A glutamate on a helix of the target, a DNA-binding HxlR family transcriptional regulator from Catenuloplanes, lies within reach of both chains of an antibody Fv. Around it are valines and aspartates, and farther along the site a short loop and a pair of arginines. All structures here are computed, as is every judgment of whether an edit helps, harms or preserves binding; nothing is measured.

Target: MTTQDAVDQLAASVFARHCTSRGILEDVAGKWGVLALAALNGGTYRFNALRRRVDGVSEKMLAQTLQALERDGLVRRDVQATIPPRVEYSLTPFGATVAGKVVELVELIQDEVDRRNVG

Starting Fv: VH: EVQLVESGGGLVQPDGSLRLSCAVSGYYDINKFTMNWIRQTPGKGLEWVASVNPKGSTYYNPSVKGRITISRDGSKNTFYLQMNSLRAEDTAVYYCAKTKEILVFKFLDVWGQGTLVTVSS VL: DIQLTQSPSSLSASVGDRVTITCRASKSGSGGIPILINWYQQKPGRAPKLLIYATKNLKSGVPSRFSGSGSGTDFTLTISSLQPEDFATYYCQQFEGDVGTFGQGTKVEIK

Numbering is sequential along each chain. Binder residues are marked HC (heavy chain) or LC (light chain), and unmarked residues belong to the target. Each variant is made from the running best, initially the starting Fv.

## Variant 1: CDR-L1

Computationally, the binder carrying LC G31→D binds comparably to the running best. The glycine hydrogen-bonds to R52 through its backbone, and the aspartate does the same without forming a salt bridge. A backbone contact can survive a new side chain, which probably explains the tie. The glycine stays.

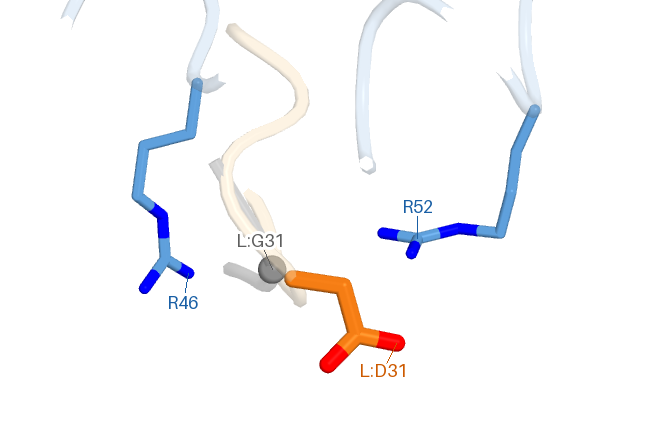
LC G31→D near R46 and R52, with the old side chain gray, the new one orange and target residues blue. Here and below, any dashes link polar atoms that lie close in one sampled model; a bond that most other predictions lack is treated as absent in the text.

## Variant 2: CDR-H3 and CDR-L1

HC V104→D + LC P34→H is predicted to weaken binding. The valine packs against A39 and R53, whereas the aspartate only forms a salt bridge with R53. The histidine leaves the proline's contact with G42, keeps G43 and Y45, and hydrogen-bonds to the T44 backbone. The new polar bonds may not repay the lost packing. Neither edit is kept.

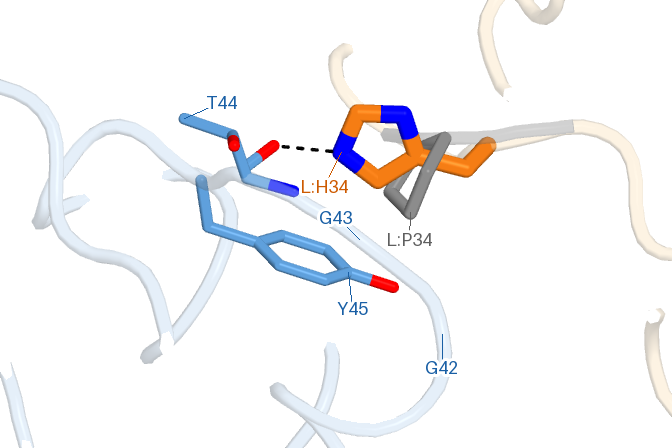
LC P34→H beside G42, G43, T44 and Y45.

## Variant 3: CDR-H3

Variant HC E101→K, modelled against the target, shows no change in affinity. Glutamate and lysine alike hydrogen-bond to Q110 through the backbone, so the side chain's charge seems to matter little. The running best stands.

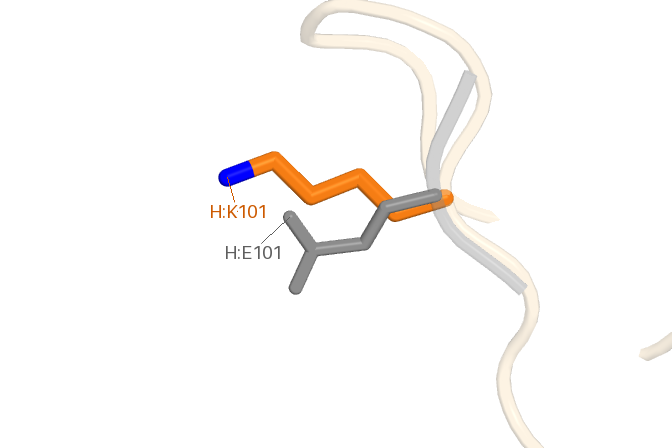
HC E101→K, with no target residue close enough to draw.

## Variant 4: CDR-H1

The modelled interface after HC Y28→S is plausibly as stable as before. The tyrosine rests against N117, near the target's C-terminus, while the serine only grazes G119. This peripheral packing appears to be worth little. The edit is set aside.

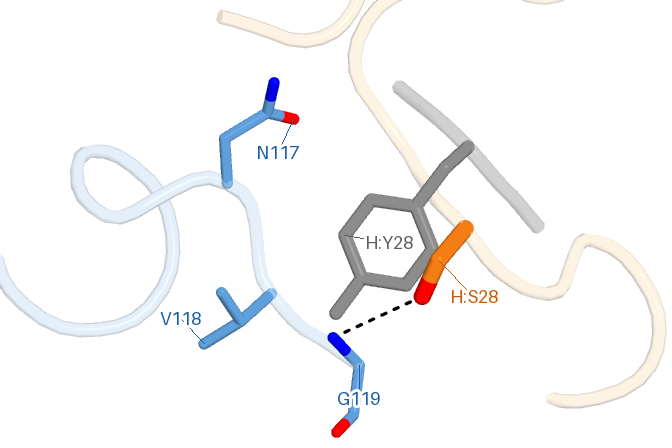
HC Y28→S near N117, V118 and G119.

## Variant 5: CDR-H3 and the LC framework

Swapping in HC K100→Y + LC Y53→W is expected to leave a far weaker binder. Beforehand, the lysine forms salt bridges with D111 and D114, and LC Y53 packs on V103 and E107 while hydrogen-bonding to the latter. The variant cannot be placed reliably on the target, so its contacts are unknown. Losing the positive charge or the tyrosine hydroxyl could be responsible. Both edits are dropped.

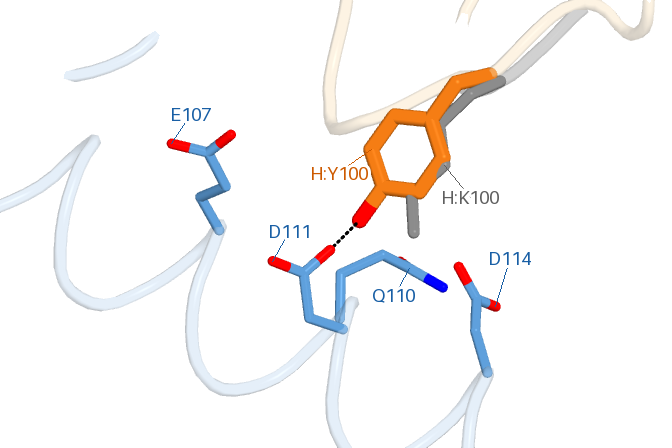
HC K100→Y with E107, Q110, D111 and D114.

## Variant 6: CDR-L1 and CDR-L2

Predicted binding strength for LC L36→F + LC N57→K seems far lower than for the running best. The leucine lies against G42, and the asparagine hydrogen-bonds to N41 and touches V103. Again no dependable binding arrangement emerges. A ring might crowd G42, or a charge might sit poorly beside V103, but the two cannot be separated. Neither is retained.

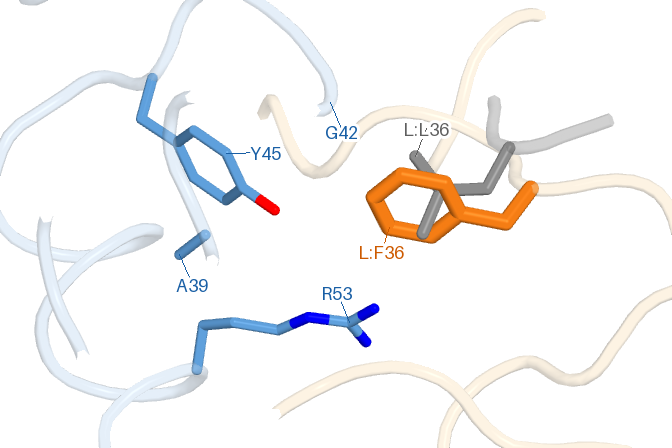
LC L36→F near A39, G42, Y45 and R53.

## Variant 7: CDR-H1 and CDR-L2

Computationally, the binder carrying HC G26→S + LC S60→G performs on a par with the running best. HC 26 loses a glancing contact with V118, and neighboring HC Y27 comes off N117. At LC 60, the side-chain hydrogen bond to E107 disappears while the backbone one persists. The serine hydroxyl thus looks dispensable. The running best is unchanged.

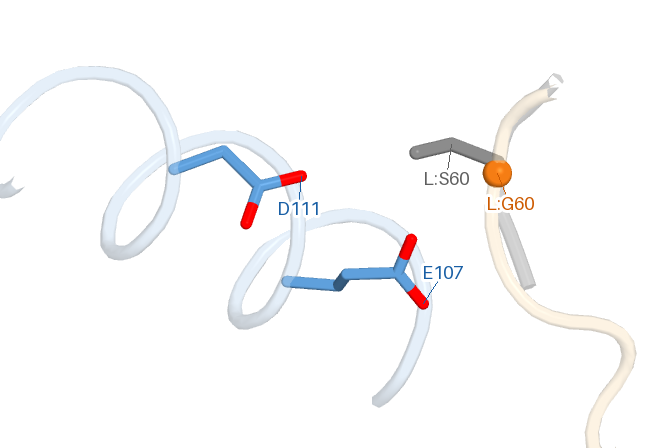
LC S60→G beside E107 and D111.

## Variant 8: CDR-L1

LC S30→P is predicted to improve binding. Neither residue makes a lasting contact with the target, so contacts do not explain the gain. Proline restricts the backbone and may steady this glycine-rich loop in a useful shape. The variant becomes the running best.

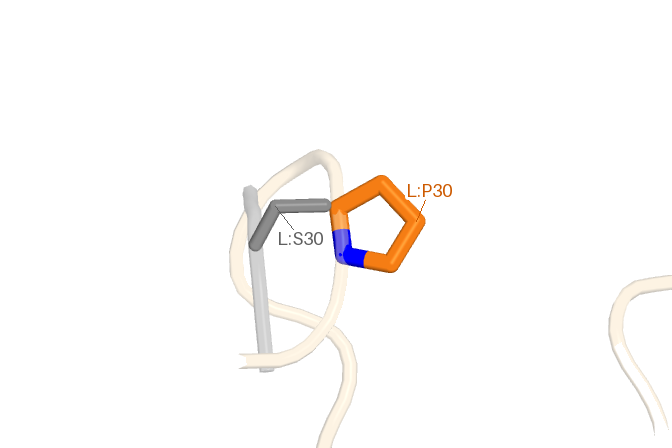
LC S30→P, with no target residue near enough to show.

## Variant 9: CDR-L1 and the LC framework

Variant LC I35→M + LC Y53→R, modelled against the target, shows a loss in affinity. LC 35 only brushes G42 with either side chain. The arginine forms a salt bridge with E107 but gives up the tyrosine's packing on V103 and E107. Elsewhere, HC K100 loses D114, and LC N57 loses its hydrogen bond to N41. Charge alone may be a poor substitute for the tyrosine's fit. Both edits are discarded.

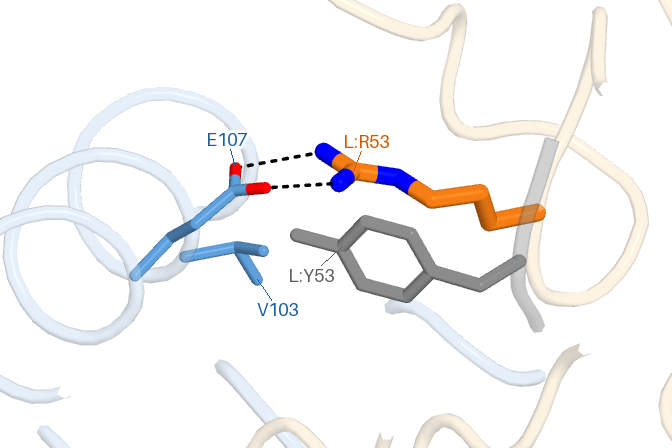
LC Y53→R beside V103 and E107.

## Variant 10: CDR-H3

After HC E101→D, the computed interface is plausibly no more or less stable. The backbone hydrogen bond to Q110 fades to a slight touch, while LC I33 picks up packing on Y45. As with lysine, the position appears tolerant. The glutamate remains.

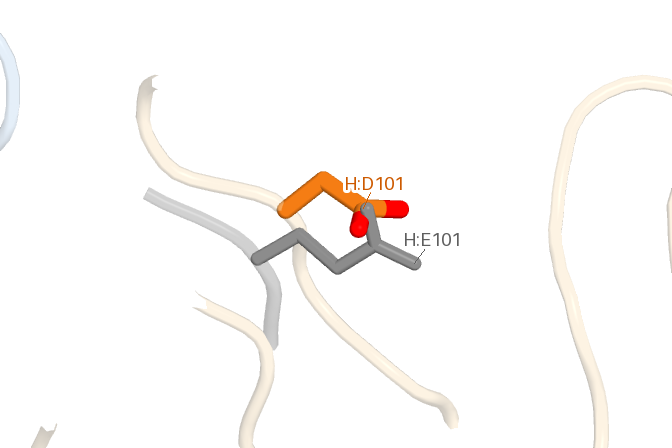
HC E101→D, with no target residue within drawing range.

## Variant 11: CDR-H3 and CDR-L1

Swapping in HC V104→P + LC G32→T is expected to give a much weaker binder. The proline keeps the valine's packing on A39 and R53 and adds A38, but the backbone hydrogen bond to R53 vanishes, and HC L103 comes away from A38 and V106. The threonine packs on R46, where the glycine skimmed T44, Y45 and A49. Proline may distort the tip of CDR-H3, though the threonine could also contribute. Neither edit is kept.

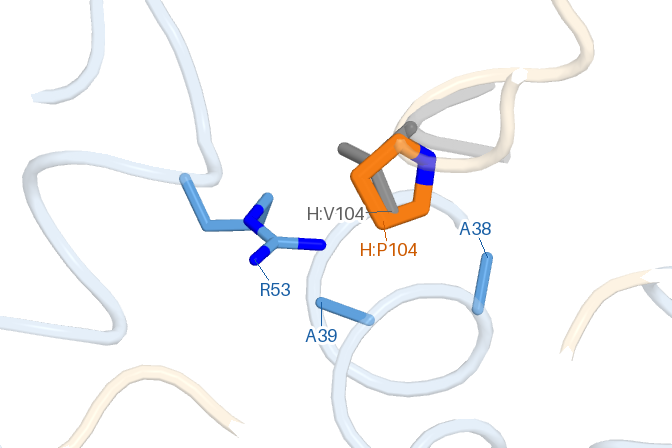
HC V104→P against A38, A39 and R53.

## Variant 12: CDR-H3 and CDR-L2

Predicted binding strength for HC I102→L + LC N57→F seems higher than for the running best. The leucine keeps V106 and E107 but releases Q110, and adjacent HC L103 now reaches V34 and L35. The phenylalanine gives up the asparagine's hydrogen bond to N41 and packs on both N41 and V103. Broader nonpolar contact may outweigh the polar losses, which include HC K100's salt bridge to D111 and HC E101's bond to Q110. The pair shares the credit and is carried forward.

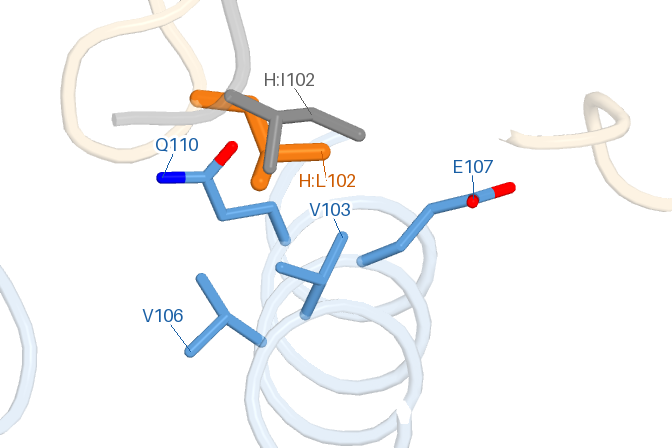
HC I102→L among V103, V106, E107 and Q110.

## Variant 13: CDR-L1 and CDR-L2

Computationally, the binder carrying LC P34→Y + LC K59→H compares very unfavorably with the running best. The tyrosine packs on T44 and Y45, abandoning the proline's contacts with G42 and G43. The histidine, mostly uncharged, loses the lysine's salt bridges to E107 and D111, and LC S60 loses its backbone bond to E107. Poorer loop fit and lost charge pairing are both plausible causes. The running best stands.

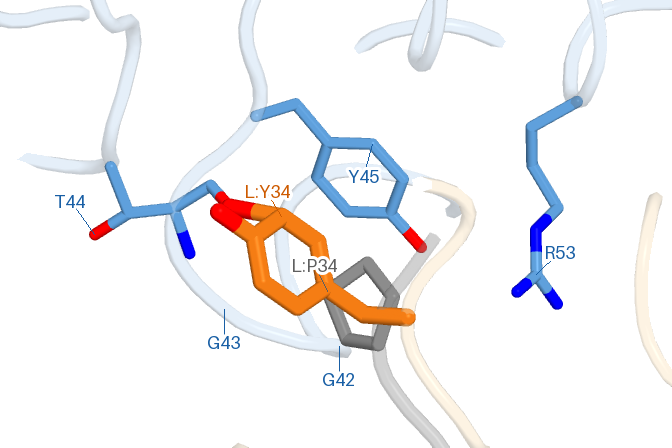
LC P34→Y with G42, G43, T44, Y45 and R53.

## Variant 14: CDR-H3 and CDR-L1

HC L102→I + LC I33→F is predicted to weaken binding greatly. The restored HC isoleucine packs on V106 and E107 just as leucine does. The phenylalanine keeps A49 but leaves Y45 for R52 and R53, and HC V104 loses A38. The ring may fit this spot poorly, although undoing the leucine could also be costly. Both edits are dropped.

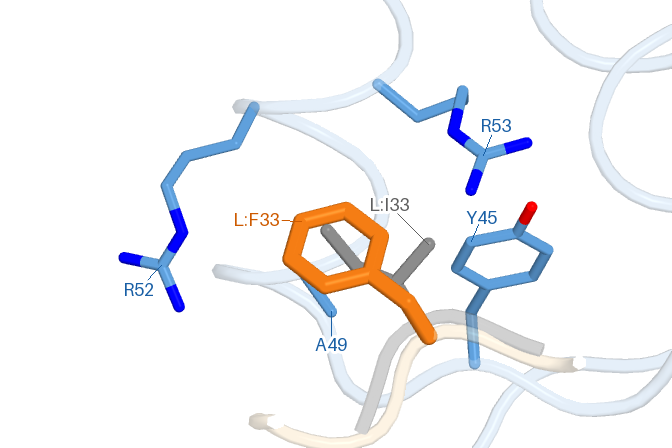
LC I33→F among Y45, A49, R52 and R53.

## Variant 15: CDR-H1 and CDR-L2

Variant HC Y28→N + LC K56→S, modelled against the target, shows essentially unchanged affinity. The asparagine still touches G119 but lacks the tyrosine's hydrogen bond to its backbone. The serine scarcely reaches N41, which the lysine both packs on and hydrogen-bonds to. These contacts seem to contribute little. The edits are set aside.

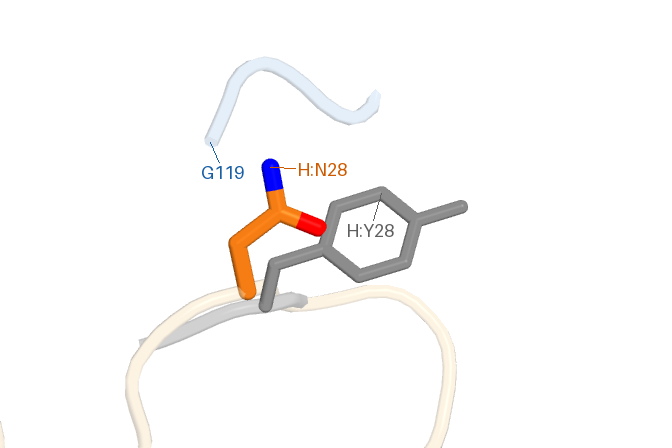
HC Y28→N beside G119.

## Variant 16: CDR-H3 and CDR-L2

The modelled interface after HC K100→R + LC S60→R is plausibly more stable. HC R100 trades the lysine's salt bridge to D114 for one to D111, keeps its packing on Q110, and hydrogen-bonds to Q110 and the E107 backbone. LC R60 preserves the serine's backbone bond to E107, replaces its side-chain hydrogen bonds with a salt bridge to D111, and packs on E107 and L108. Arginine's reach and broad charged tip probably suit this acidic helix, though neither edit is tested alone. Both join the running best.

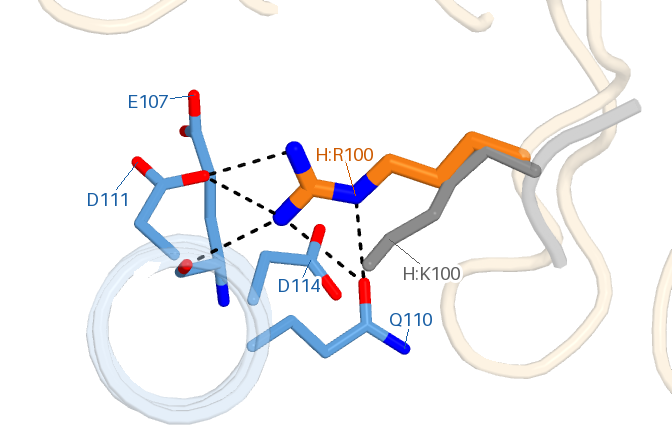
HC K100→R with E107, Q110, D111 and D114.

## Variant 17: CDR-H3 and CDR-L1

Swapping in HC R100→Y + LC P34→R is expected to leave a far weaker binder. No trustworthy complex emerges, so the new contacts are unknown. The edits remove the arginine that engages E107, Q110 and D111, and the proline that lies on G42, G43 and Y45. Each position has featured in earlier losses, always with a partner edit, so either could be responsible. Neither edit is kept.

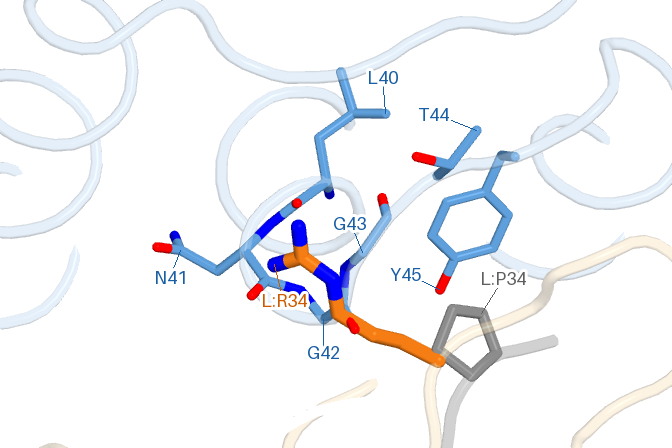
LC P34→R laid onto the earlier design's pose, beside the stretch from L40 to Y45.

## What the target wants

The best design overall is variant 16, which carries HC K100→R + HC I102→L + LC S30→P + LC N57→F + LC S60→R. Its interface is modelled with confidence, and it is predicted to bind far better than the starting Fv.

Final Fv: VH: EVQLVESGGGLVQPDGSLRLSCAVSGYYDINKFTMNWIRQTPGKGLEWVASVNPKGSTYYNPSVKGRITISRDGSKNTFYLQMNSLRAEDTAVYYCAKTRELLVFKFLDVWGQGTLVTVSS VL: DIQLTQSPSSLSASVGDRVTITCRASKSGPGGIPILINWYQQKPGRAPKLLIYATKFLKRGVPSRFSGSGSGTDFTLTISSLQPEDFATYYCQQFEGDVGTFGQGTKVEIK

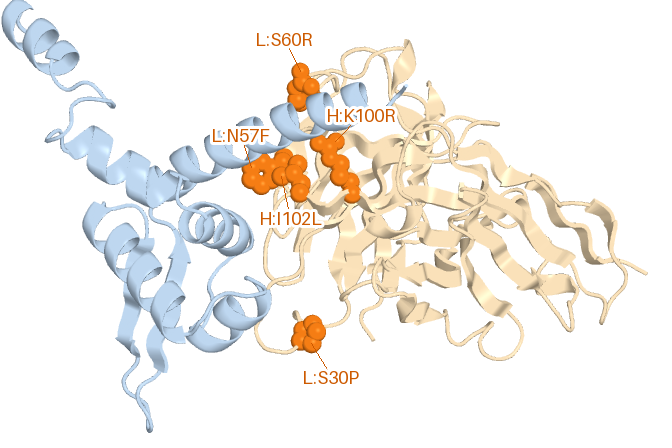
The final complex, with the target pale blue, the binder pale orange and side chains that differ from the start shown as orange spheres.

Along the acidic helix bearing E107 and D111, the predictions favor long, positively charged side chains: arginine at HC 100 and LC 60, and lysine at LC 59. Over the nonpolar patch formed by V34, L35, A38, A39, V103 and V106, they favor the hydrophobic run of HC L102, L103, V104 and F105. LC Y53 and LC F57 add rings against V103, with the tyrosine also hydrogen-bonding to E107.

Near the loop from G42 to Y45, the predictions favor compact nonpolar residues, LC I33, P34 and L36, with proline at LC 30 possibly steadying them. HC 28 and HC 101 tolerate the substitutions tried, and LC 31 accepts aspartate.

Most edits come in pairs, so the warnings are provisional. The predictions argue against tyrosine at HC 100, aspartate or proline at HC 104, bulkier residues at LC 33, 34 and 36, lysine at LC 57, and replacing LC Y53 or LC K59. New salt bridges accompany a predicted gain where packing is preserved or extended, and a predicted loss where packing is given up.